Interviewer: The target is an 18 kDa heat shock protein from Planctomycetaceae, possibly one domain of it: MSASPSGPVTGSLERIRSEIGRLVDDAWTSGERAMDAIGLRRTSMPAIDVIEHADRVHVAVDLPGVTPESIDVSIVGNMLTVQGSYATILTEGGTTHLSERPRGTFKRLVPLPASVNSEDVRAESRNGVLQISVGKIETAKPRKIPVSGAQPMI

The starting binder is a 70-residue minibinder: MSRRERRRIRRRLRELRPELRRLAQFFAERAAERARNGIDDDNAPSPADWREFSRLSDEYQVLLDELEAA

Backbone model:
């Protein structure tokens, strides 16, 4: 029973669950082809770190040789999506003896540990690492209940 | 790729999707709760939760790519 004011938080959770469910359905259902046909088929996802600071979340993504113009970063709720294509290495006229580097397209969904402000995002690619910094939603002032020394006078 | 193999891959994708959805929603619910009530001790998703989501997401994408190879 939602006797207390359900408020925006309760409705927000239901909306967030719906939006995330739709994101998963749209991104990963069979038959979702137009969004994933950017380049060569991929066989691995880039390594990633997610670091939470007091006011921001920082995400680092290993994308060696990937130009910033080929990277697409988006956020829905607390889900960050990073996608694009790895650089093509010239192999013409050569014999490949070992191929371990990632190739083709990549798409990485990254759940964030906090609710974030999608309008407060910075992204920079440097030295083959994509650095994303996103501001957390400013929380409402905490409603700490003061505790007097003895028992409450109830 | 054989028709039997394609059916097996599709079945696996159907199994993975609800797990991925559950984990994604778990992350979203924990994030929303923390935004409302402040940091809730160590109730943030664990490193194991992050690794499981990553592992399942990778499997899903690889299988999806195999279906679209043609």
């Amino acid at each position: 029973m939602s006797a207390s004011p359900s408020g925006p938080v309760t409705g927000s959770l239901e909306r967030i669950r719906s939006e995330i469910g739709r994101l998963v359905d749209d991104a990963w259902t069979s038959g979702e082809r137009a969004m994933d046909a950017i380049g060569l088929r991929r066989t691995s996802m880039p390594a990633i770190d997610v670091i939470e600071h007091a006011d921001r979340v920082h995400v680092a993504v290993d994308l060696p040789g990937v130009t910033p113009e080929s990277i697409d970063v988006s956020i829905v709720g607390n889900m960050l999506t990073v996608q694009g294509s790895y650089a093509t290495i010239l192999t013409e006229g050569g014999t490949t003896h070992l191929s371990e580097r990632p190739r083709g397209t990549f798409k990485r969904l990254v759940p964030l540990p906090a609710s974030v402000n999608s309008e407060d995002v910075r992204a920079e690619s440097r030295n083959g690492v994509l650095q994303i910094s996103v501001g957390k939603i400013e929380t409402a002032k905490p409603r700490k209940i003061p505790v007097s020394g003895a028992q409450p006078m109830i | 790729m054989s028709r039997r193999e394609r059916r097996r891959i599709r079945r696996r994708l159907r199994e993975l999707r609800p797990e991925l959805r559950r984990l994604a929603q778990f992350f979203a619910e924990r994030a929303a709760e923390r935004a409302r009530n402040g940091i809730d001790d160590d109730n943030a998703p664990s490193p194991a939760d992050w690794r499981e989501f990553s592992r399942l997401s990778d499997e899903y994408q690889v299988l999806l790519d195999e279906l679209e190879a043609a």

Where do they meet?

Designer: The binder's two helices lie against a helical stretch of the target, from Leu13 to Trp28, and a strand and loop running from Lys107 to Ser115. Every structure and outcome here is a prediction, with no measured affinity behind it. Each round mutates the parent, the best design so far.

Interviewer: What does Q25W/R34F do? In the first helix, Gln25 hydrogen-bonds to the backbone of target Arg17, while Arg34 pairs with target Glu52 and bonds to the Pro113 backbone.

Designer: The modelled interaction gets weaker, and no reliable pose emerges. Both mutations remove polar links, so either could be responsible.

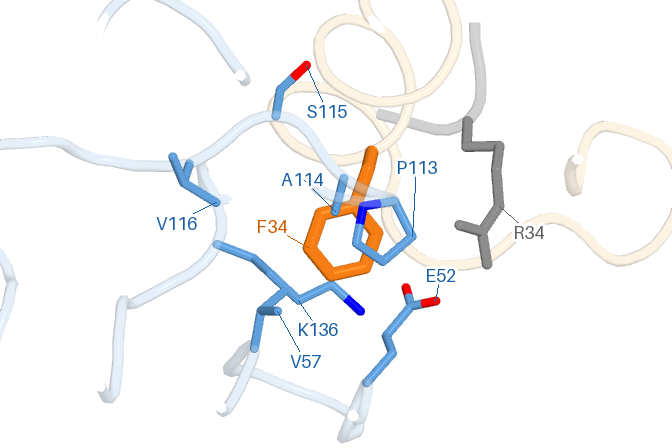
R34F overlaid on the parent's pose near target Glu52 and Pro113, with the old side chain gray, the new orange and target residues blue. Each close-up shows one of several predicted models, with close polar atoms joined by dashes; the discussion ignores those that don't recur across predictions.

Interviewer: And Q61F, in the second helix, where Gln61 grazes target Trp28?

Designer: Predicted affinity holds steady, so the parent stays. Phe61 rests on target Lys107 and Leu109, but the pose shifts and first-helix contacts disappear, perhaps cancelling the gain.

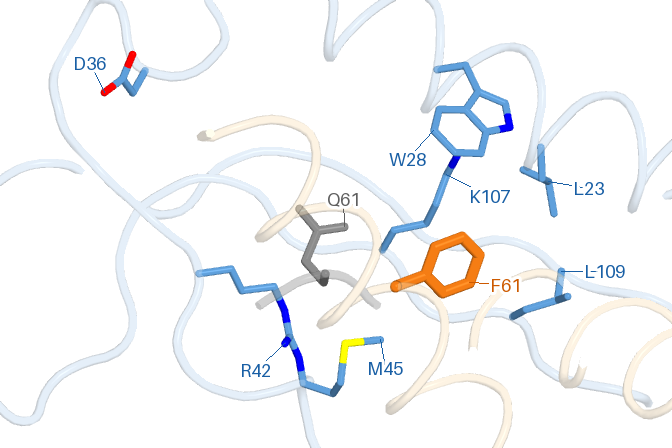
Q61F with target Trp28, Lys107 and Leu109.

Interviewer: What about A32P/L64V? Ala32 brushes target Leu13, Ile16 and Ser115, and Leu64 brushes Ser30.

Designer: The variant is less likely to bind, by the model, and its placement is uncertain. Proline may disrupt the first helix, though valine also suits helices less than leucine.

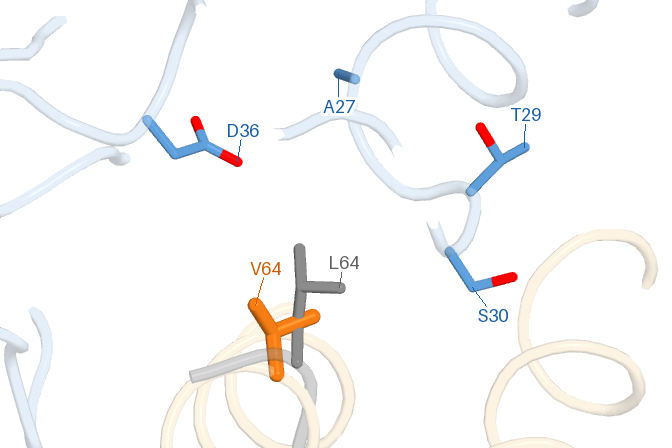
L64V overlaid on the parent's pose near target Thr29 and Ser30.

Interviewer: How does R34H fare, replacing the partner of target Glu52 and Pro113?

Designer: Predicted affinity falls, without a dependable pose. Histidine is shorter and mostly neutral, so it probably cannot keep the salt bridge.

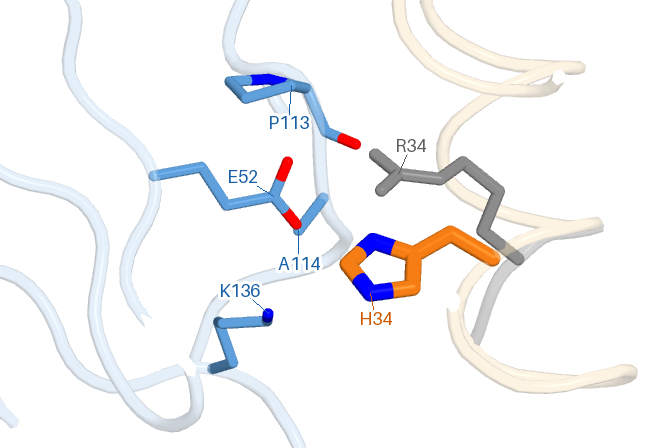
R34H overlaid on the parent's pose near target Glu52 and Pro113.

Interviewer: Tyr60 leans on target Trp28 and hydrogen-bonds to its backbone. What happens with Y60F?

Designer: The modelled interaction gets weaker, leaving the pose unresolved. Only the hydroxyl is removed, which suggests its hydrogen bond matters in this parent.

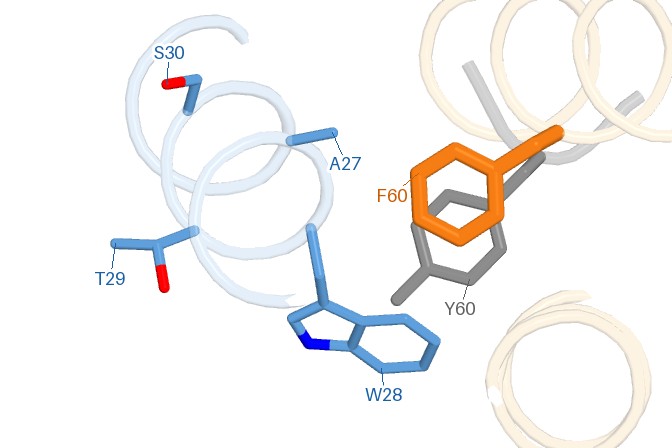
Y60F with target Ala27, Trp28 and Thr29.

Interviewer: And F27V? Phe27 covers target Pro111, and its backbone bonds to Asn78.

Designer: Binding becomes less likely, by the model, with no settled arrangement. Aromatic rings stack well on proline, and valine probably falls short.

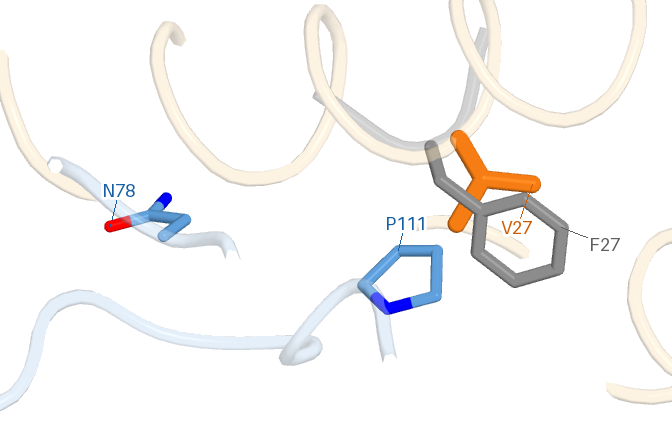
F27V with target Asn78 and Pro111.

Interviewer: What of Q25W alone, where glutamine bonds to target Arg17 and lies against Ile20?

Designer: Predicted affinity falls and the pose is unreliable, so this mutation is harmful even without R34F. Tryptophan may be too bulky to replace the amide against the target helix.

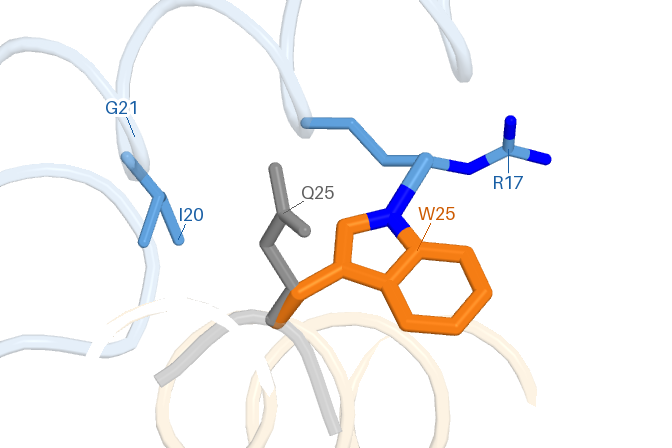
Q25W with target Arg17, Ile20 and Gly21.

Interviewer: Take A24G/F27M/R36Y. Ala24 grazes target Ile20, Val24 and Met79, Phe27 covers Pro111, and Arg36 brushes Val9.

Designer: The modelled interaction gets weaker, with no trustworthy pose. Losing the ring could hurt again, as could a helix-loosening glycine, but the mutations cannot be separated.

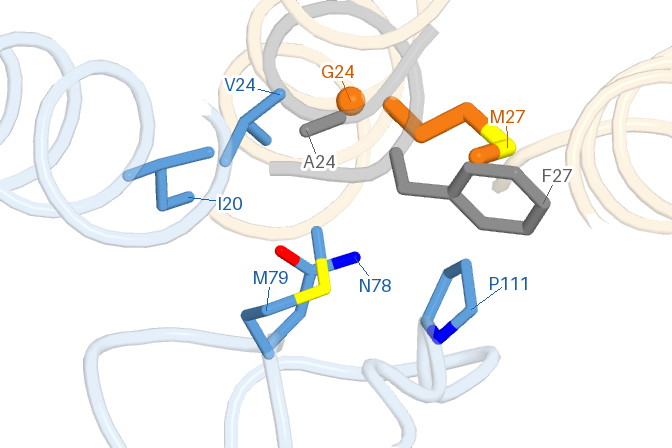
F27M and A24G with target Ile20, Val24 and Pro111.

Interviewer: Ala28 lightly touches target Ile16, Ile20 and Asn78. What does A28S do?

Designer: Predicted affinity is about the same, and the parent stays. Serine makes similarly faint contacts, so another small residue seems to fit.

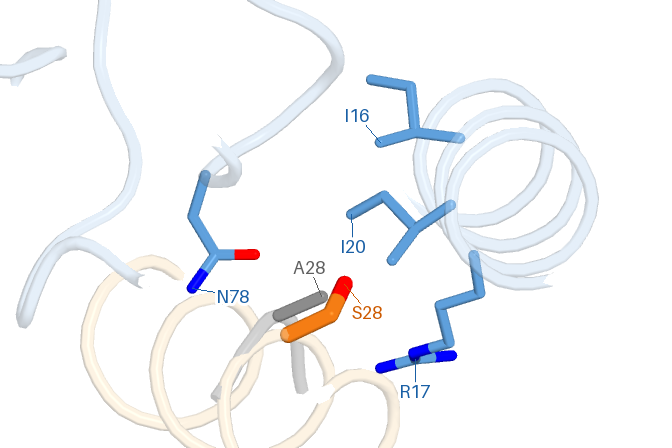
A28S with target Ile16, Ile20 and Asn78.

Interviewer: And R17I/A28V, changing that same alanine and the binder's Arg17, which rests on target Thr29?

Designer: This design is less likely to bind, by the model, and has no convincing pose. Valine may crowd a tight spot, although losing the arginine could also explain it.

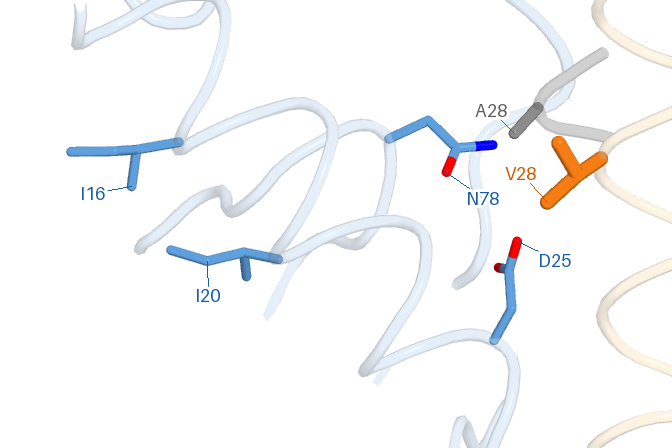
A28V with target Ile16, Ile20 and Asn78.

Interviewer: How about F27Y/E29Y? Phe27 sits on target Pro111, while Glu29 touches Leu13 and forms a salt bridge with target Arg17.

Designer: Predicted affinity falls, and the binder cannot be placed reliably. The extra hydroxyl at 27 or the bulk at 29 might fit poorly, but neither is isolated.

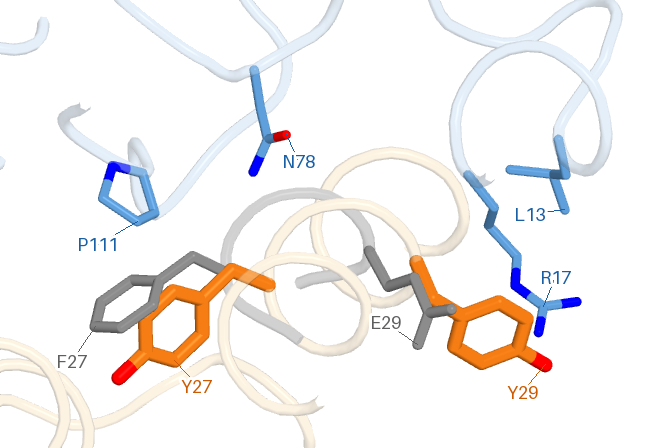
F27Y and E29Y with target Leu13, Arg17 and Pro111.

Interviewer: Ser57, in the second helix, touches target Trp28. What comes of S57Q?

Designer: The modelled interaction gets much stronger, and this becomes the parent. Gln57 keeps the Trp28 contact, reaches target Met45 and Leu109, and hydrogen-bonds to the Leu109 backbone. Its length probably lets it fill the gap while its amide satisfies the strand's edge.

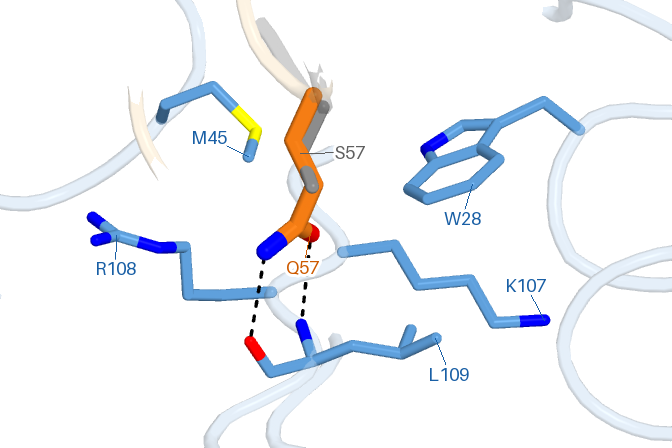
S57Q with target Trp28, Met45 and Leu109.

Interviewer: What about Q57W/E68R? Gln57 has those contacts, and Glu68 now bonds to the backbone of target Gly31.

Designer: Predicted affinity falls sharply, with no credible pose. Tryptophan lacks the amide and may crowd the site, though the charge reversal at 68 could contribute.

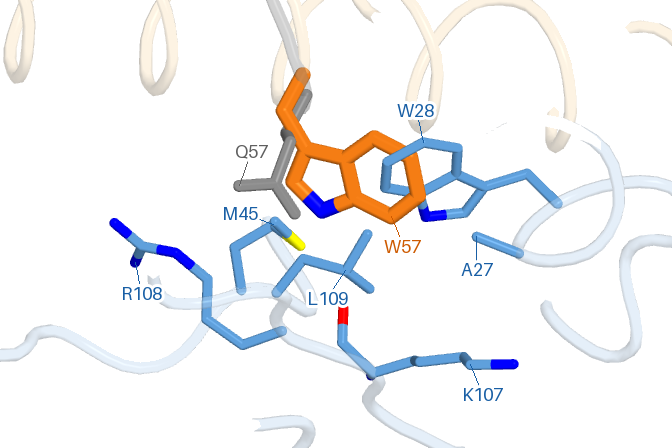
Q57W overlaid on the parent's pose near target Trp28, Met45 and Leu109.

Interviewer: And E29I, replacing the glutamate paired with target Arg17?

Designer: The modelled interaction is essentially unchanged, so the parent stays. Ile29 nestles against target Leu13, Ile16 and Arg17. Hydrophobic contact apparently offsets losing the salt bridge and the hydrogen bond from binder Gln25.

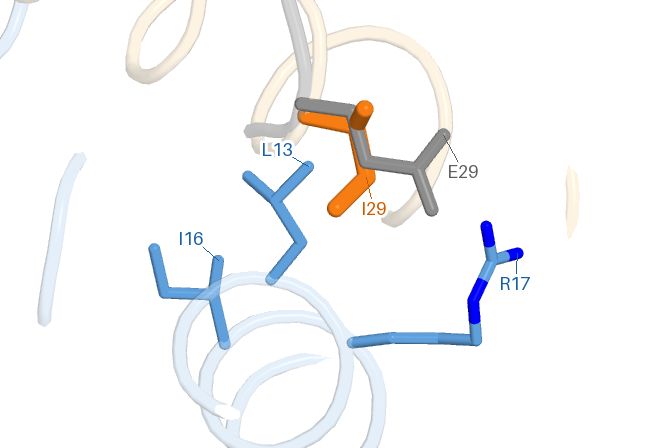
E29I with target Leu13, Ile16 and Arg17.

Interviewer: How does Q57I go, at the glutamine spanning target Trp28, Met45 and Leu109?

Designer: It is far less likely to bind, by the model, and the pose is undetermined. Isoleucine's side chain cannot bond to the Leu109 backbone, and its branching may fit badly. Hydrophobicity alone seems insufficient here.

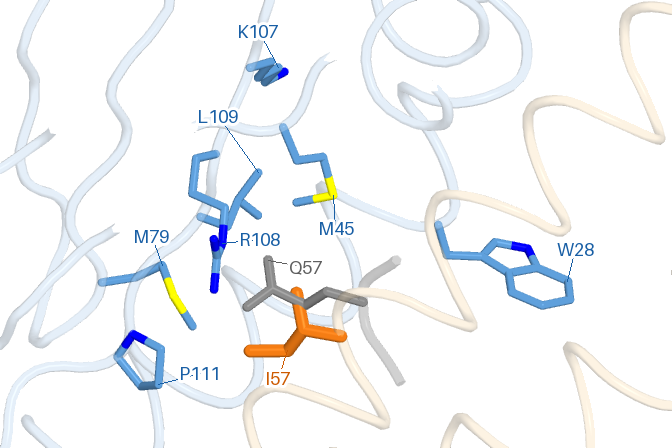
Q57I with target Trp28, Met45 and Leu109.

Interviewer: Consider W50Y/E68A. Trp50 lies on target Val50 and Pro111 through Pro113, and Glu68 bonds to the Gly31 backbone.

Designer: Predicted affinity rises, making this the parent. Tyr50 still touches target Val50 and Pro111 and adds a hydrogen bond to the Pro111 backbone, while Ala68 makes no lasting contact. Binder Arg34 also loses a like-charge approach to target Lys136. The new bond plausibly helps, but neither mutation is tested alone.

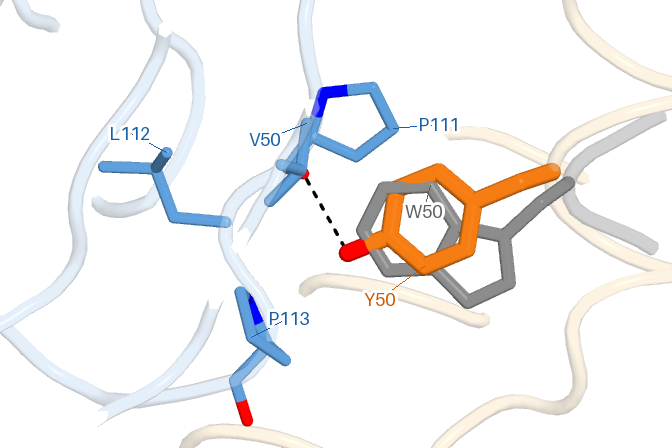
W50Y with target Val50, Pro111 and Pro113.

Interviewer: What does L20M/V62F do? Leu20 rests on target Trp28, and Val62 has no regular partner.

Designer: By the model, binding is about as likely as before, and the parent stays. Met20 keeps the Trp28 contact, Phe62 reaches target Thr43, and binder Asp65 meets Arg42. The added contacts don't explain the flat result.

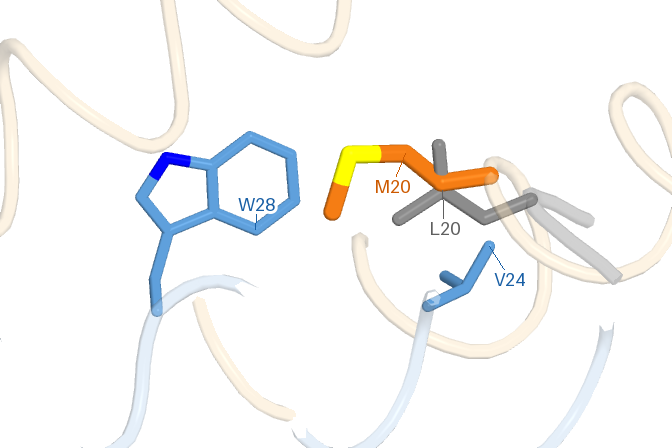
L20M with target Val24 and Trp28.

Interviewer: And R21K/A69I? Arg21 touches target Gly21 and pairs with Asp25, while Ala69 grazes Met35.

Designer: Predicted affinity hardly moves, so neither is kept. Lys21 preserves both contacts, suggesting that either positive residue serves, and Ile69 finds no stable partner.

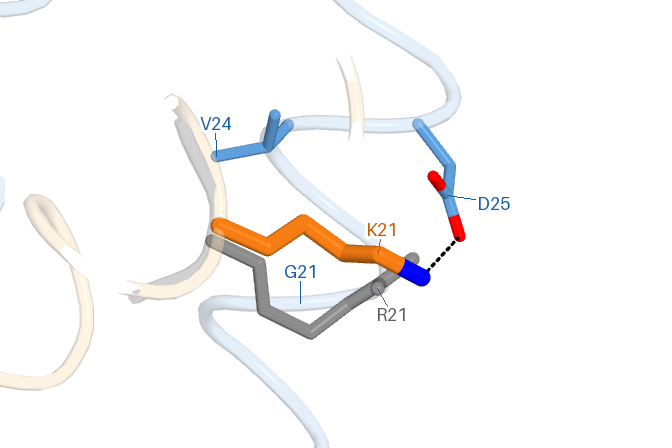
R21K with target Gly21, Val24 and Asp25.

Interviewer: What about A32E/Q61F/L64G? Ala32 brushes target Ser115, Gln61 now hydrogen-bonds to Trp28, and Leu64 leans on that tryptophan.

Designer: The modelled interaction gets stronger, and all three carry forward. Glu32 meets target Leu13, Phe61 settles against Ala27, Met45 and Lys107, and Gly64 only skims Trp28. Binder Asp65 gains contacts with target Arg42 and the Thr43 backbone, while Gln25 loses its backbone bond. Q61F alone made no difference in an earlier parent, so it may depend on its neighbours, perhaps on room left by glycine. No single mutation can take the credit.

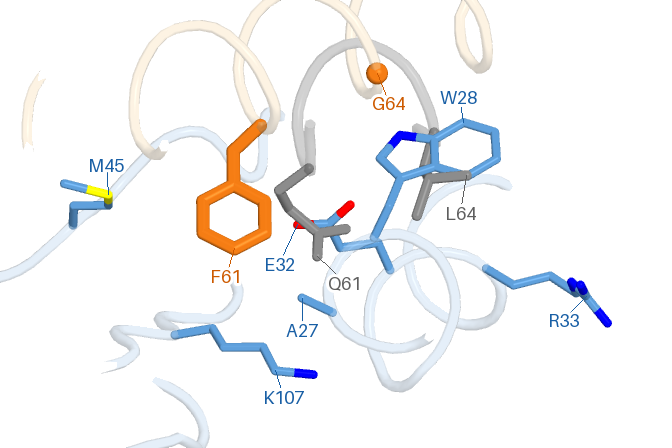
Q61F and L64G with target Ala27, Trp28, Met45 and Lys107.

Interviewer: Which design comes out best overall?

Designer: That one, carrying A32E/W50Y/S57Q/Q61F/L64G/E68A. Its predicted affinity is far above the start's, and its modelled interface is confident: MSRRERRRIRRRLRELRPELRRLAQFFAERAEERARNGIDDDNAPSPADYREFSRLQDEYFVLGDELAAA

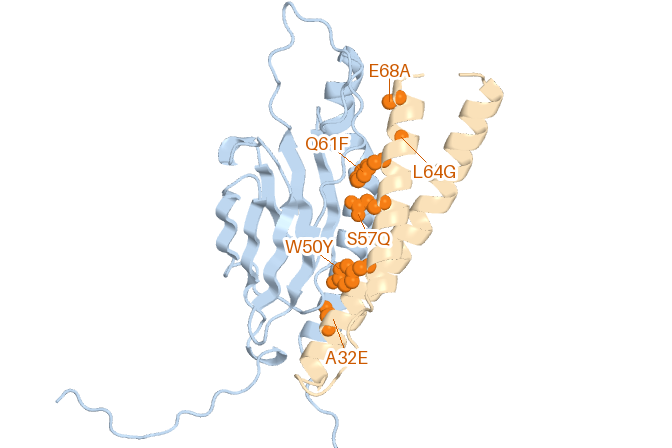
The final complex, with the target pale blue, the binder pale orange and side chains that differ from the start as orange spheres.

Interviewer: So what does this target want from a binder?

Designer: The predictions favor hydrophobic contact combined with hydrogen bonds to the target's backbone. The clearest case is glutamine at binder position 57, reaching target Leu109. Tyr50 follows that pattern at target Pro111, though its evidence comes from a double mutation. Binder Phe27 and Phe53 also cover Pro111, Tyr60 lies on target Trp28, and Phe61 fits beside Met45 in the final combination.

They also favor positive charges facing the target's acids: arginine at 34 for Glu52, and arginine or lysine at 21 for Asp25. Binder position 28 accepts alanine or serine, and 29 accepts glutamate or isoleucine.

The substitutions to avoid, by the model, are isoleucine at 57, tryptophan at 25, valine at 27, histidine at 34 and phenylalanine at 60. Most of these give up a side chain's polar link, which added hydrophobic surface seldom appears to repay.